Engineer: A phenylalanine stands out on the last strand of our target, a STAS domain-containing protein from Adhaeribacter. A 76-residue minibinder is designed against it.

Target: MQIFTRLQKNSYIVALNGKLDTENAVTVQDILLEALLLDTKEVMVDCEGLEDVSPSSLKSFVSTIRNLQQNRIGVVLIGVSQALNELFSVIGLNDFTRRLPSSVLISDDSLVDLYFCEL

Starting binder: KRYLFARIRGKLYRIDPIPSPNAPPGEIREVPADGPNAVKVQDGNIVYTVELEDATPEEREALVRKLIEMLKRLRQ

Backbone model:
């Protein structure tokens, strides 16, 4: 699991790359919860590189996102795969997160992927 | 609300639209930025701005090209 974070003015952006499992679940939780210490009202979780979520880690992930929402921090999930989106829907994550579909735009090489998303 | 993002080697960057009053009309083009990690692309009265982290010259050039193409498509 590689995790990248950026703070851009009003948003805390967290990119998850790899598989979410028991070995990294606490690290992911701690990184996401840093939003409570930041002066931001929004967390954007980039899930485009999120290949899989183990069942044992799913509860921690959902609980973390619910905690952020309960603290009035909006959570936006970006680029969730169809398979993961179905899983997240079953467990009720859709009830307290916003989804930005990955609008693939110009990805004719592997150097830079450019996306736009509308709400 | 419309969001623009670039993804480079697993890092996600939000491209921010910054108003540019008194900008002349013209083609969508790259404009000078304050360093090698900054990218600015002007589309009318808006300058789309992003600060990159350790991007190679090749990655930066690809971002500029793709952003210009994207903005042209959005004008349609």
């Amino acid at each position: 699991m590689q995790i990248f974070t950026r703070l851009q003015k009003n948003s805390y952006i967290v990119a998850l790359n790899g598989k979410l499992d028991t070995e990294n679940a606490v690290t992911v939780q701690d990184i996401l919860l840093e939003a409570l210490l930041l002066d931001t009202k929004e967390v954007m979780v980039d899930c485009e590189g999120l290949e899989d979520v183990s069942p044992s880690s799913l509860k921690s992930f959902v609980s973390t996102i619910r905690n952020l929402q309960q603290n009035r921090i909006g959570v936006v999930l970006i680029g969730v795969s169809q398979a993961l989106n179905e899983l997240f829907s079953v467990i009720g994550l859709n009830d307290f997160t916003r989804r930005l579909p990955s609008s693939v735009l110009i990805s004719d090489d592997s150097l830079v992927d450019l996306y736009f998303c509308e709400l | 609300k419309r969001y623009l993002f670039a993804r480079i080697r697993g890092k996600l960057y939000r491209i921010d639209p910054i108003p540019s009053p008194n900008a002349p009309p013209g083609e969508i083009r790259e404009v000078p930025a304050d360093g090698p990690n900054a990218v600015k692309v002007q589309d009318g009265n808006i300058v789309y701005t992003v600060e990159l982290e350790d991007a190679t010259p090749e990655e930066r050039e690809a971002l500029v090209r793709k952003l210009i193409e994207m903005l042209k498509r959005l004008r349609q």

How do they meet?

Analyst: The binder's first strand pairs with the target's strand around that phenylalanine, F116, while its helix covers target L111, V112 and L114. All structures and binding effects here are computed and would need confirming by experiment.

Engineer: Binder D16, on the third strand, only grazes target Q8. Could D16E weaken the interaction?

Analyst: Unlikely; it is predicted to strengthen it. E16 hydrogen-bonds to target N10, probably thanks to its longer reach, and binder K1 and Y3 gain polar contacts with target E42. This becomes the baseline, the design to beat.

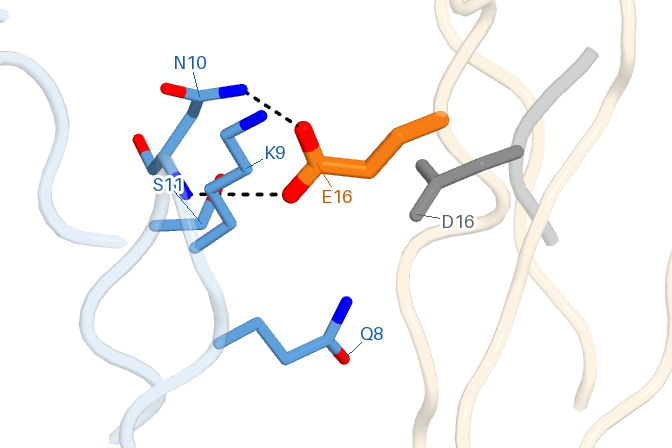
D16E near target Q8, N10 and S11, with the old side chain gray, the new one orange and target residues blue. Dashes in these pictures mark polar contacts in a single prediction; the text goes by what most predictions agree on, which may be fewer bonds.

Engineer: Binder Y3, on the first strand, hydrogen-bonds to target E42 and R98 and lies against M44, V76, L100 and L119. Binder M70, in the helix, touches target L105, L114 and F116. Is Y3R+M70F an improvement?

Analyst: No, a large predicted step backward. No reliable binding arrangement emerges, and this candidate alone cannot tell us which replacement is responsible.

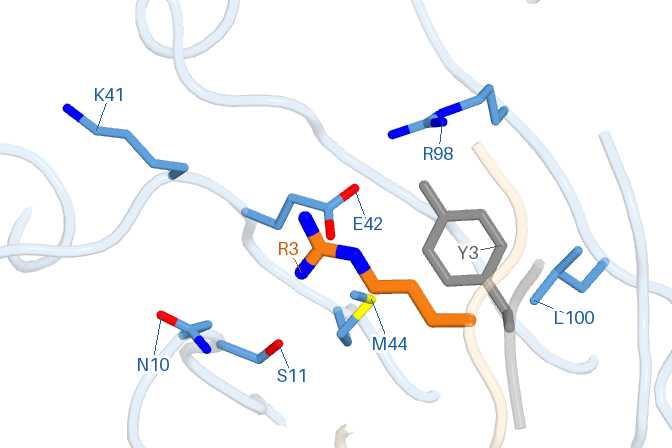
Y3R laid onto the earlier pose, near target E42, M44, R98 and L100.

Engineer: Binder F5 rests against target M44, I78, L100 and Y115, and binder I8 against V112. Is F5Y+I8L harmful or helpful?

Analyst: Neither; roughly neutral in the prediction. Y5 keeps the strand pairing and adds a hydrogen bond to the backbone of target P101, while L8 still meets V112. Both preserve the character of the old side chain, which may explain the tie. The baseline stays.

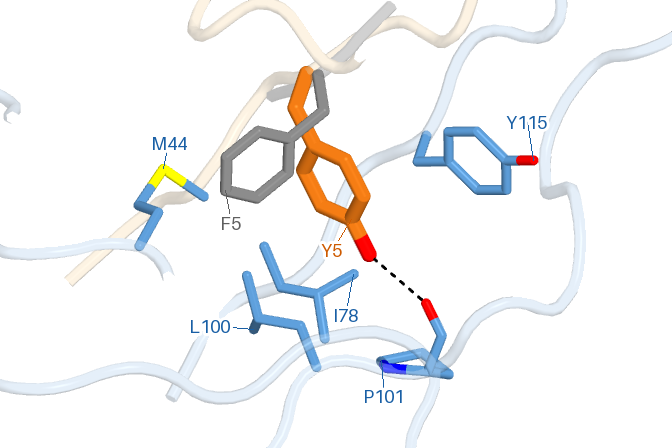
F5Y among target M44, I78, L100, P101 and Y115.

Engineer: Binder V31 sits in a loop with no lasting target contact. Could V31I weaken the interaction?

Analyst: Unlikely; predicted binding stays similar. I31 is also away from the interface, so an extra methyl group presumably matters little. We keep V31.

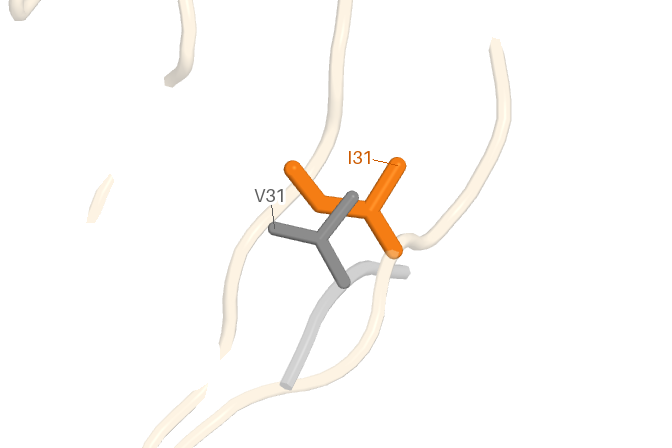
V31I, with no target residue close enough to draw.

Engineer: Does Y3R alone improve on the baseline? It removes the ring lying against target M44, V76 and L100.

Analyst: No, it is predicted to be far worse, again without a dependable pose. So this replacement suffices to do the damage. Arginine might pair with target E42, but it probably makes a poor substitute for a ring on a largely nonpolar patch beside the positive R98.

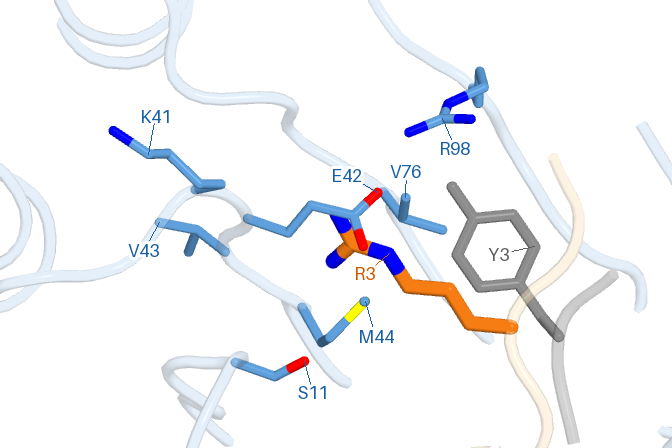
Y3R laid onto the earlier pose, near target E42, M44, V76 and R98.

Engineer: In the binder's helix, E59 touches target L111, and M70 touches L105, L114 and F116. Is E59I+M70F harmful or helpful?

Analyst: Helpful, by a large predicted margin. I59 meets target L111, and F70 meets I106 and F116. Nonpolar side chains plausibly suit these greasy neighbours, though the credit cannot be divided between them. Both enter the baseline.

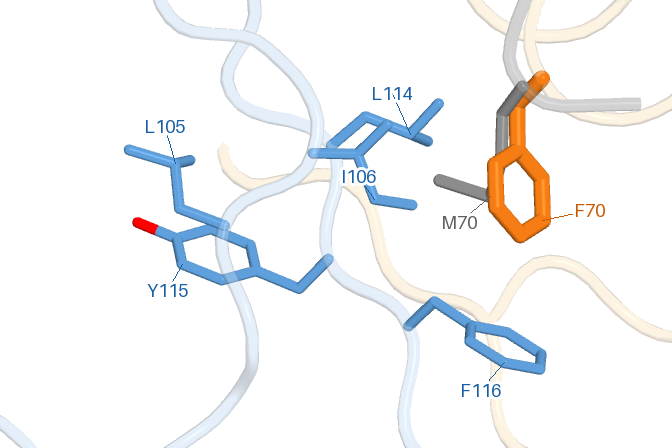
M70F near target L105, I106, L114 and F116.

Engineer: Binder Y3 now contacts target E42, M44 and V76, with its backbone paired to C117. Could Y3R weaken this baseline?

Analyst: Yes, it likely weakens it severely. The prediction again settles on no trustworthy pose, so the altered helix apparently cannot compensate for arginine here. Y3 stays.

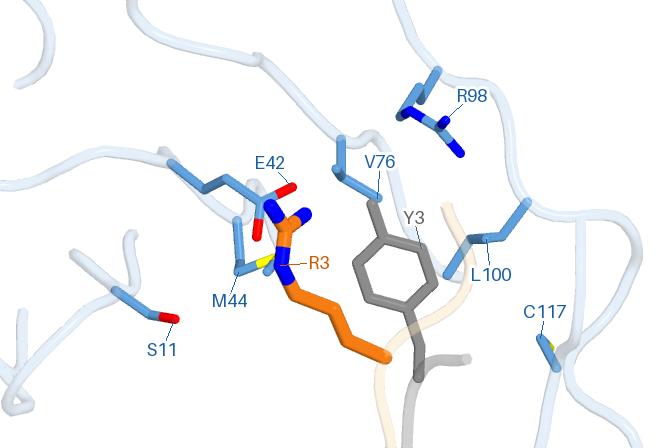
Y3R laid onto the earlier pose, near target E42, M44, V76 and C117.

Engineer: Binder Y13, on the second strand, leans on target R6, and binder F70 on I106 and F116. Is Y13F+F70V an improvement?

Analyst: No, a predicted step backward. F13 still touches R6, but V70 meets target V104 and L114 instead of its former partners, and binder I59 loses L111. Valine may be too short to reach F116 and is less comfortable in a helix, although the missing hydroxyl at binder position 13 could also matter. Neither is kept.

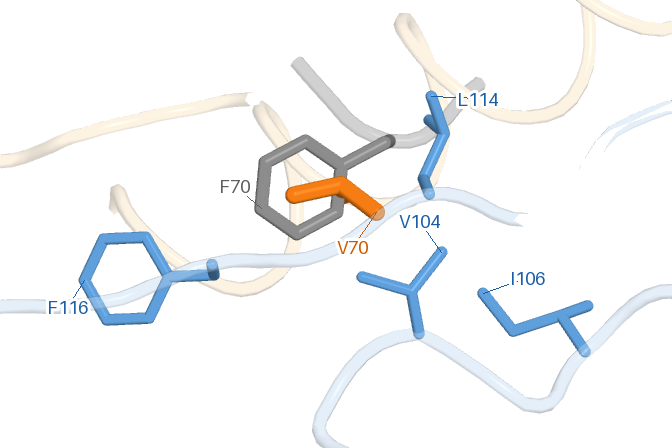
F70V near target V104, I106, L114 and F116.

Engineer: Binder K1 forms a salt bridge with target E42 and a backbone bond with L119. Binder A62, in the helix, touches target L111. Is K1N+A62W harmful or helpful?

Analyst: Harmful, and strongly so in the prediction. N1 keeps the backbone bond but loses the salt bridge. W62 meets target D109 and V112, while binder I59 loses L111 and K66 loses its hydrogen bond to S107. Tryptophan may crowd that target loop, but the lost charge could contribute too. Both are dropped.

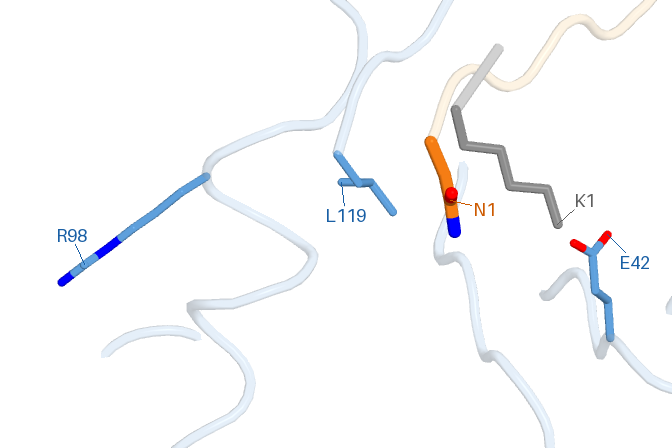
K1N near target E42, R98 and L119.

Engineer: Binder L12, on the second strand, touches target D46 and I78, and its backbone bonds to R6. Could L12F weaken the interaction?

Analyst: Unlikely; it should strengthen it, by the prediction. The pose shifts, and F12 settles against target F4 and Y115. Binder F5 also reaches target F4, and binder R7 hydrogen-bonds to Y115. The resulting aromatic cluster seems to outweigh the loss of binder K1 and Y3's polar contacts with target E42. F12 joins the baseline.

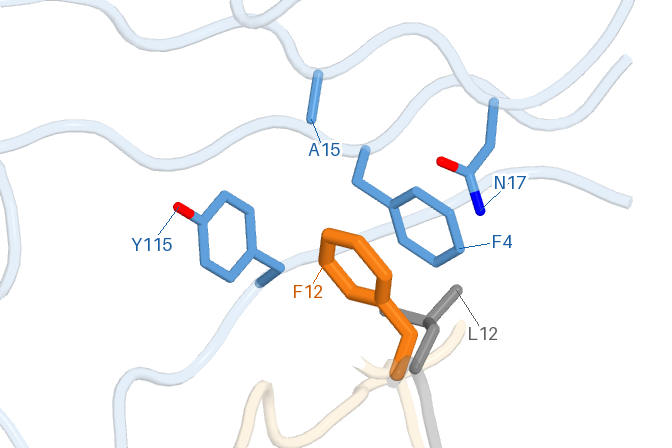
L12F, with the old binder laid onto the new pose, near target F4, A15, N17 and Y115.

Engineer: Binder K1 now has just its backbone bond to target L119, and binder A62 touches L111 and V112. Is K1A+A62F an improvement?

Analyst: No, a large predicted step backward, so neither stays. A1 retains the backbone bond. F62 spreads across target D109 through V112, but binder K66 loses its salt bridge to D108. With no salt bridge at binder position 1 to lose this time, bulk at 62 is the stronger suspect, though it is never tested alone.

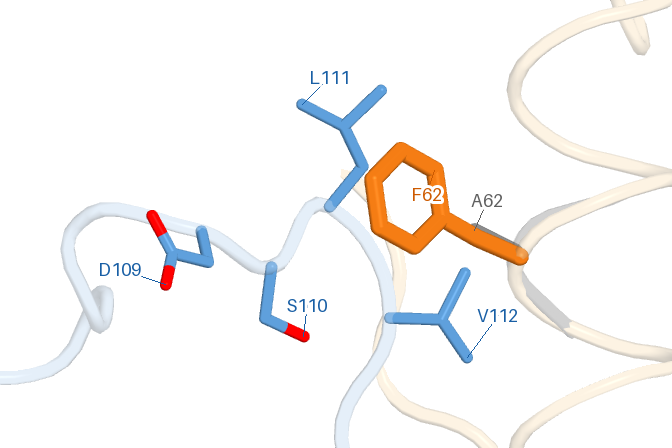
A62F beside target D109, S110, L111 and V112.

Engineer: Binder L4, on the first strand, lies against target F116. Is L4F harmful or helpful?

Analyst: Harmful, with a large predicted loss. The new ring touches target L114 as well as F116, but binder R7 gives up salt bridges to D46 and E48 while gaining one to D113, and binder F12 loses target F4. The extra bulk probably disturbs the fit on the strand's other face. L4 stays.

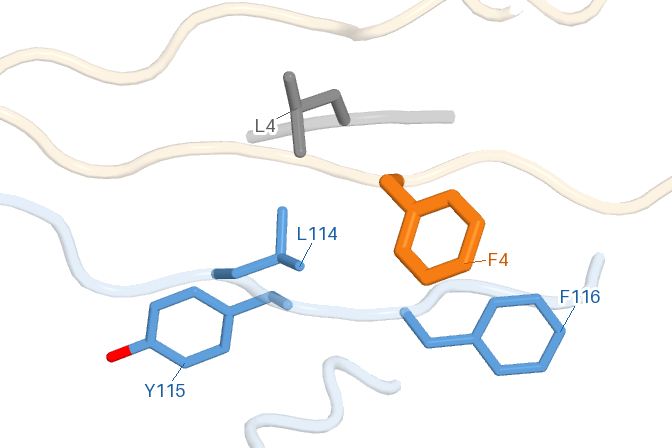
L4F beside target L114, Y115 and F116.

Engineer: Binder L67, in the helix, only brushes target L114. Could L67Y weaken the interaction?

Analyst: Yes, predicted binding weakens. Y67 makes fuller contact with L114, but binder A62 loses target V112. The larger ring may nudge the helix out of place, so we keep leucine.

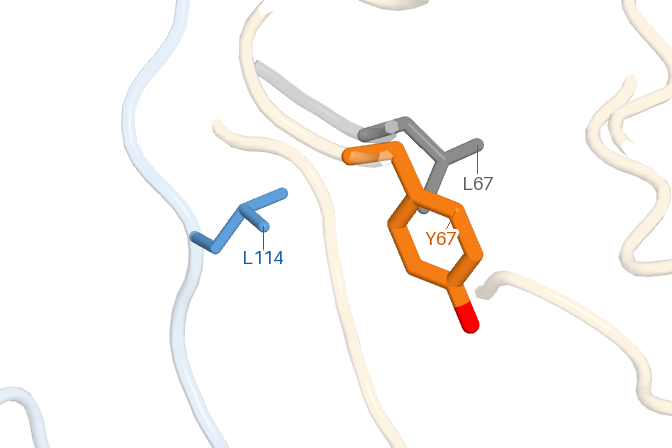
L67Y beside target L114.

Engineer: Binder A23 is in a loop without steady target contact, and binder F70 now touches target L114 and F116. Is A23P+F70E an improvement?

Analyst: Yes, a predicted improvement, and both enter the baseline. P23 stays clear of the target, and E70 touches the same residues as F70, so the contacts don't explain the gain. Proline may stiffen its loop, and glutamate can pack with its carbon chain, but neither effect is isolated.

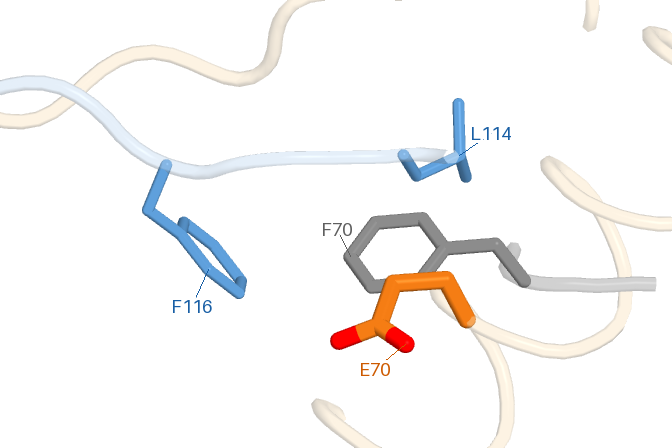
F70E beside target L114 and F116.

Engineer: Binder F5 contacts target F4, C117 and L119, and binder L74, near the helix's end, touches F116. Is F5L+L74R harmful or helpful?

Analyst: Harmful, severely so in the prediction, with no convincing pose. Leucine removes a ring from the aromatic cluster, and arginine puts a charge beside target F116. Either could be responsible, and neither is kept.

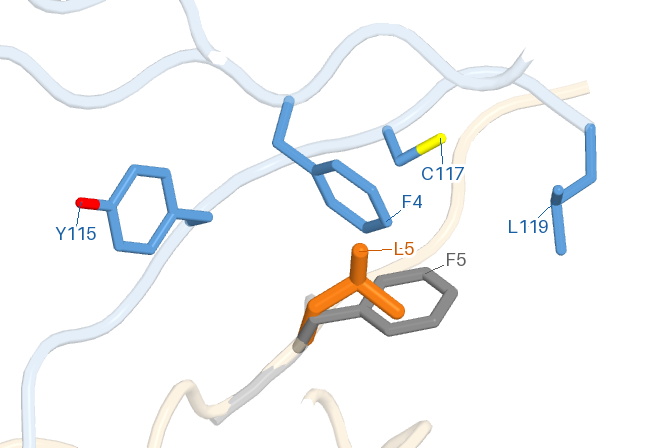
F5L laid onto the earlier pose, near target F4, Y115, C117 and L119.

Engineer: Binder R7 forms salt bridges with target D46 and E48, hydrogen bonds with S103 and Y115, and a backbone bond with D113. Could R7H weaken the interaction?

Analyst: Yes, it likely weakens it greatly. H7 keeps the backbone bond and touches D113 and Y115, but the salt bridges and side-chain hydrogen bonds vanish. Histidine is shorter and mostly uncharged, so it presumably cannot serve this acidic patch. R7 stays.

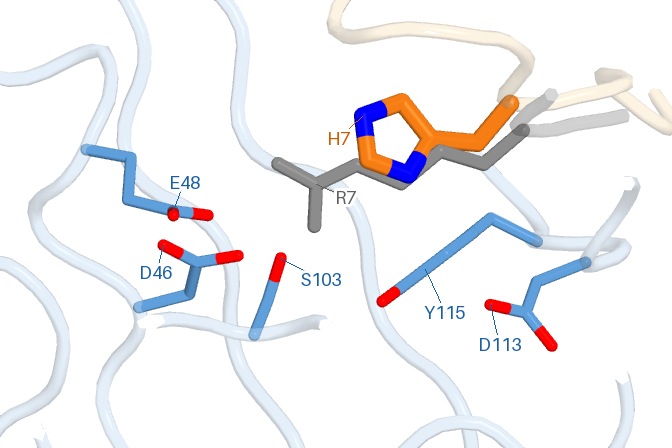
R7H among target D46, E48, S103, D113 and Y115.

Engineer: Binder R14, on the second strand, rests on target L119, and binder L63, in the helix, on V112. Is R14K+L63I an improvement?

Analyst: No, they are predicted to be roughly equal. K14 and I63 keep the same partners, probably because charge and size change little. The baseline stands.

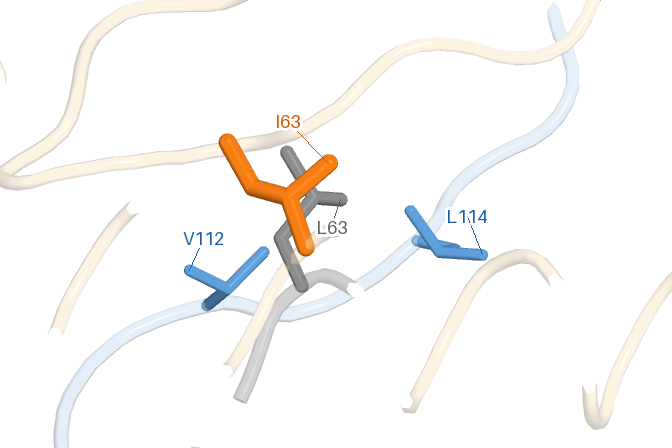
L63I near target V112 and L114.

Engineer: Binder F12 sits against target F4 and Y115, and binder L63 against V112. Is F12V+L63V harmful or helpful?

Analyst: Harmful, by a large predicted margin, and no credible pose remains. Both side chains shrink, possibly leaving gaps. The earlier gain from L12F makes the lost ring a reasonable suspect, but V63 may share the blame. Both are dropped.

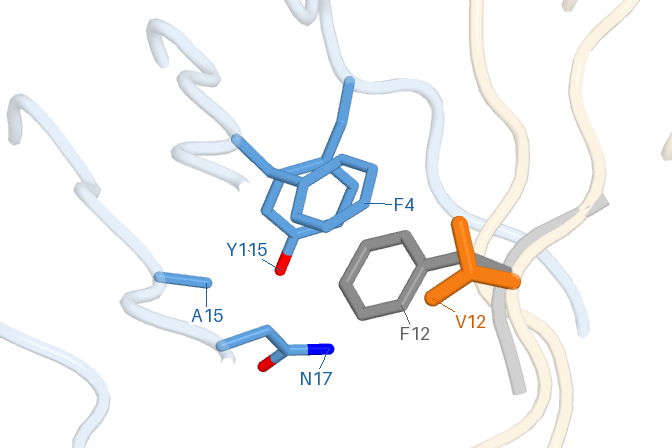
F12V laid onto the earlier pose, near target F4, A15, N17 and Y115.

Engineer: Which design comes out best overall?

Analyst: The one carrying L12F+D16E+A23P+E59I+M70E. It is predicted to bind far better than the start, with a confidently modelled interface, although binder E16 and I59 no longer show steady target contacts.

Final binder: KRYLFARIRGKFYRIEPIPSPNPPPGEIREVPADGPNAVKVQDGNIVYTVELEDATPEIREALVRKLIEELKRLRQ

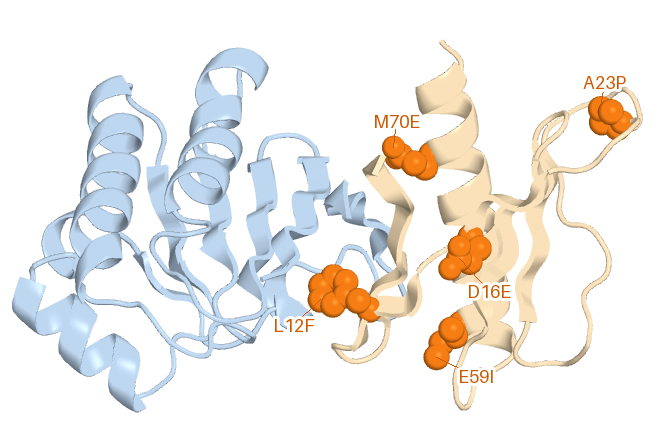
The whole final complex, with the target pale blue, the binder pale orange and side chains that differ from the start as orange spheres.

Engineer: So what does this target want from a binder?

Analyst: The predictions favor a strand in which binder positions 1, 3, 5 and 7 pair with the backbone of target L119, C117, Y115 and D113. They favor tyrosine at binder position 3, rings at 5 and 12 against target F4, and arginine at 7 reaching target D46 and E48. Leucine at binder position 4 suits target F116.

Along the binder's helix, they favor small A62 and medium-sized L63 against the target's L111 and V112 loop, with R65 and K66 facing its aspartates. Binder position 70 need not be aromatic, since glutamate also reaches target L114 and F116, and L74 completes that patch.

They disfavor arginine at binder position 3, histidine at 7, and larger rings at 4 or 67. On evidence from paired replacements only, they also argue against bulk at 62 and valine at 12 or 70. Extra contact at one position tends not to pay when it costs the salt bridges or packing elsewhere.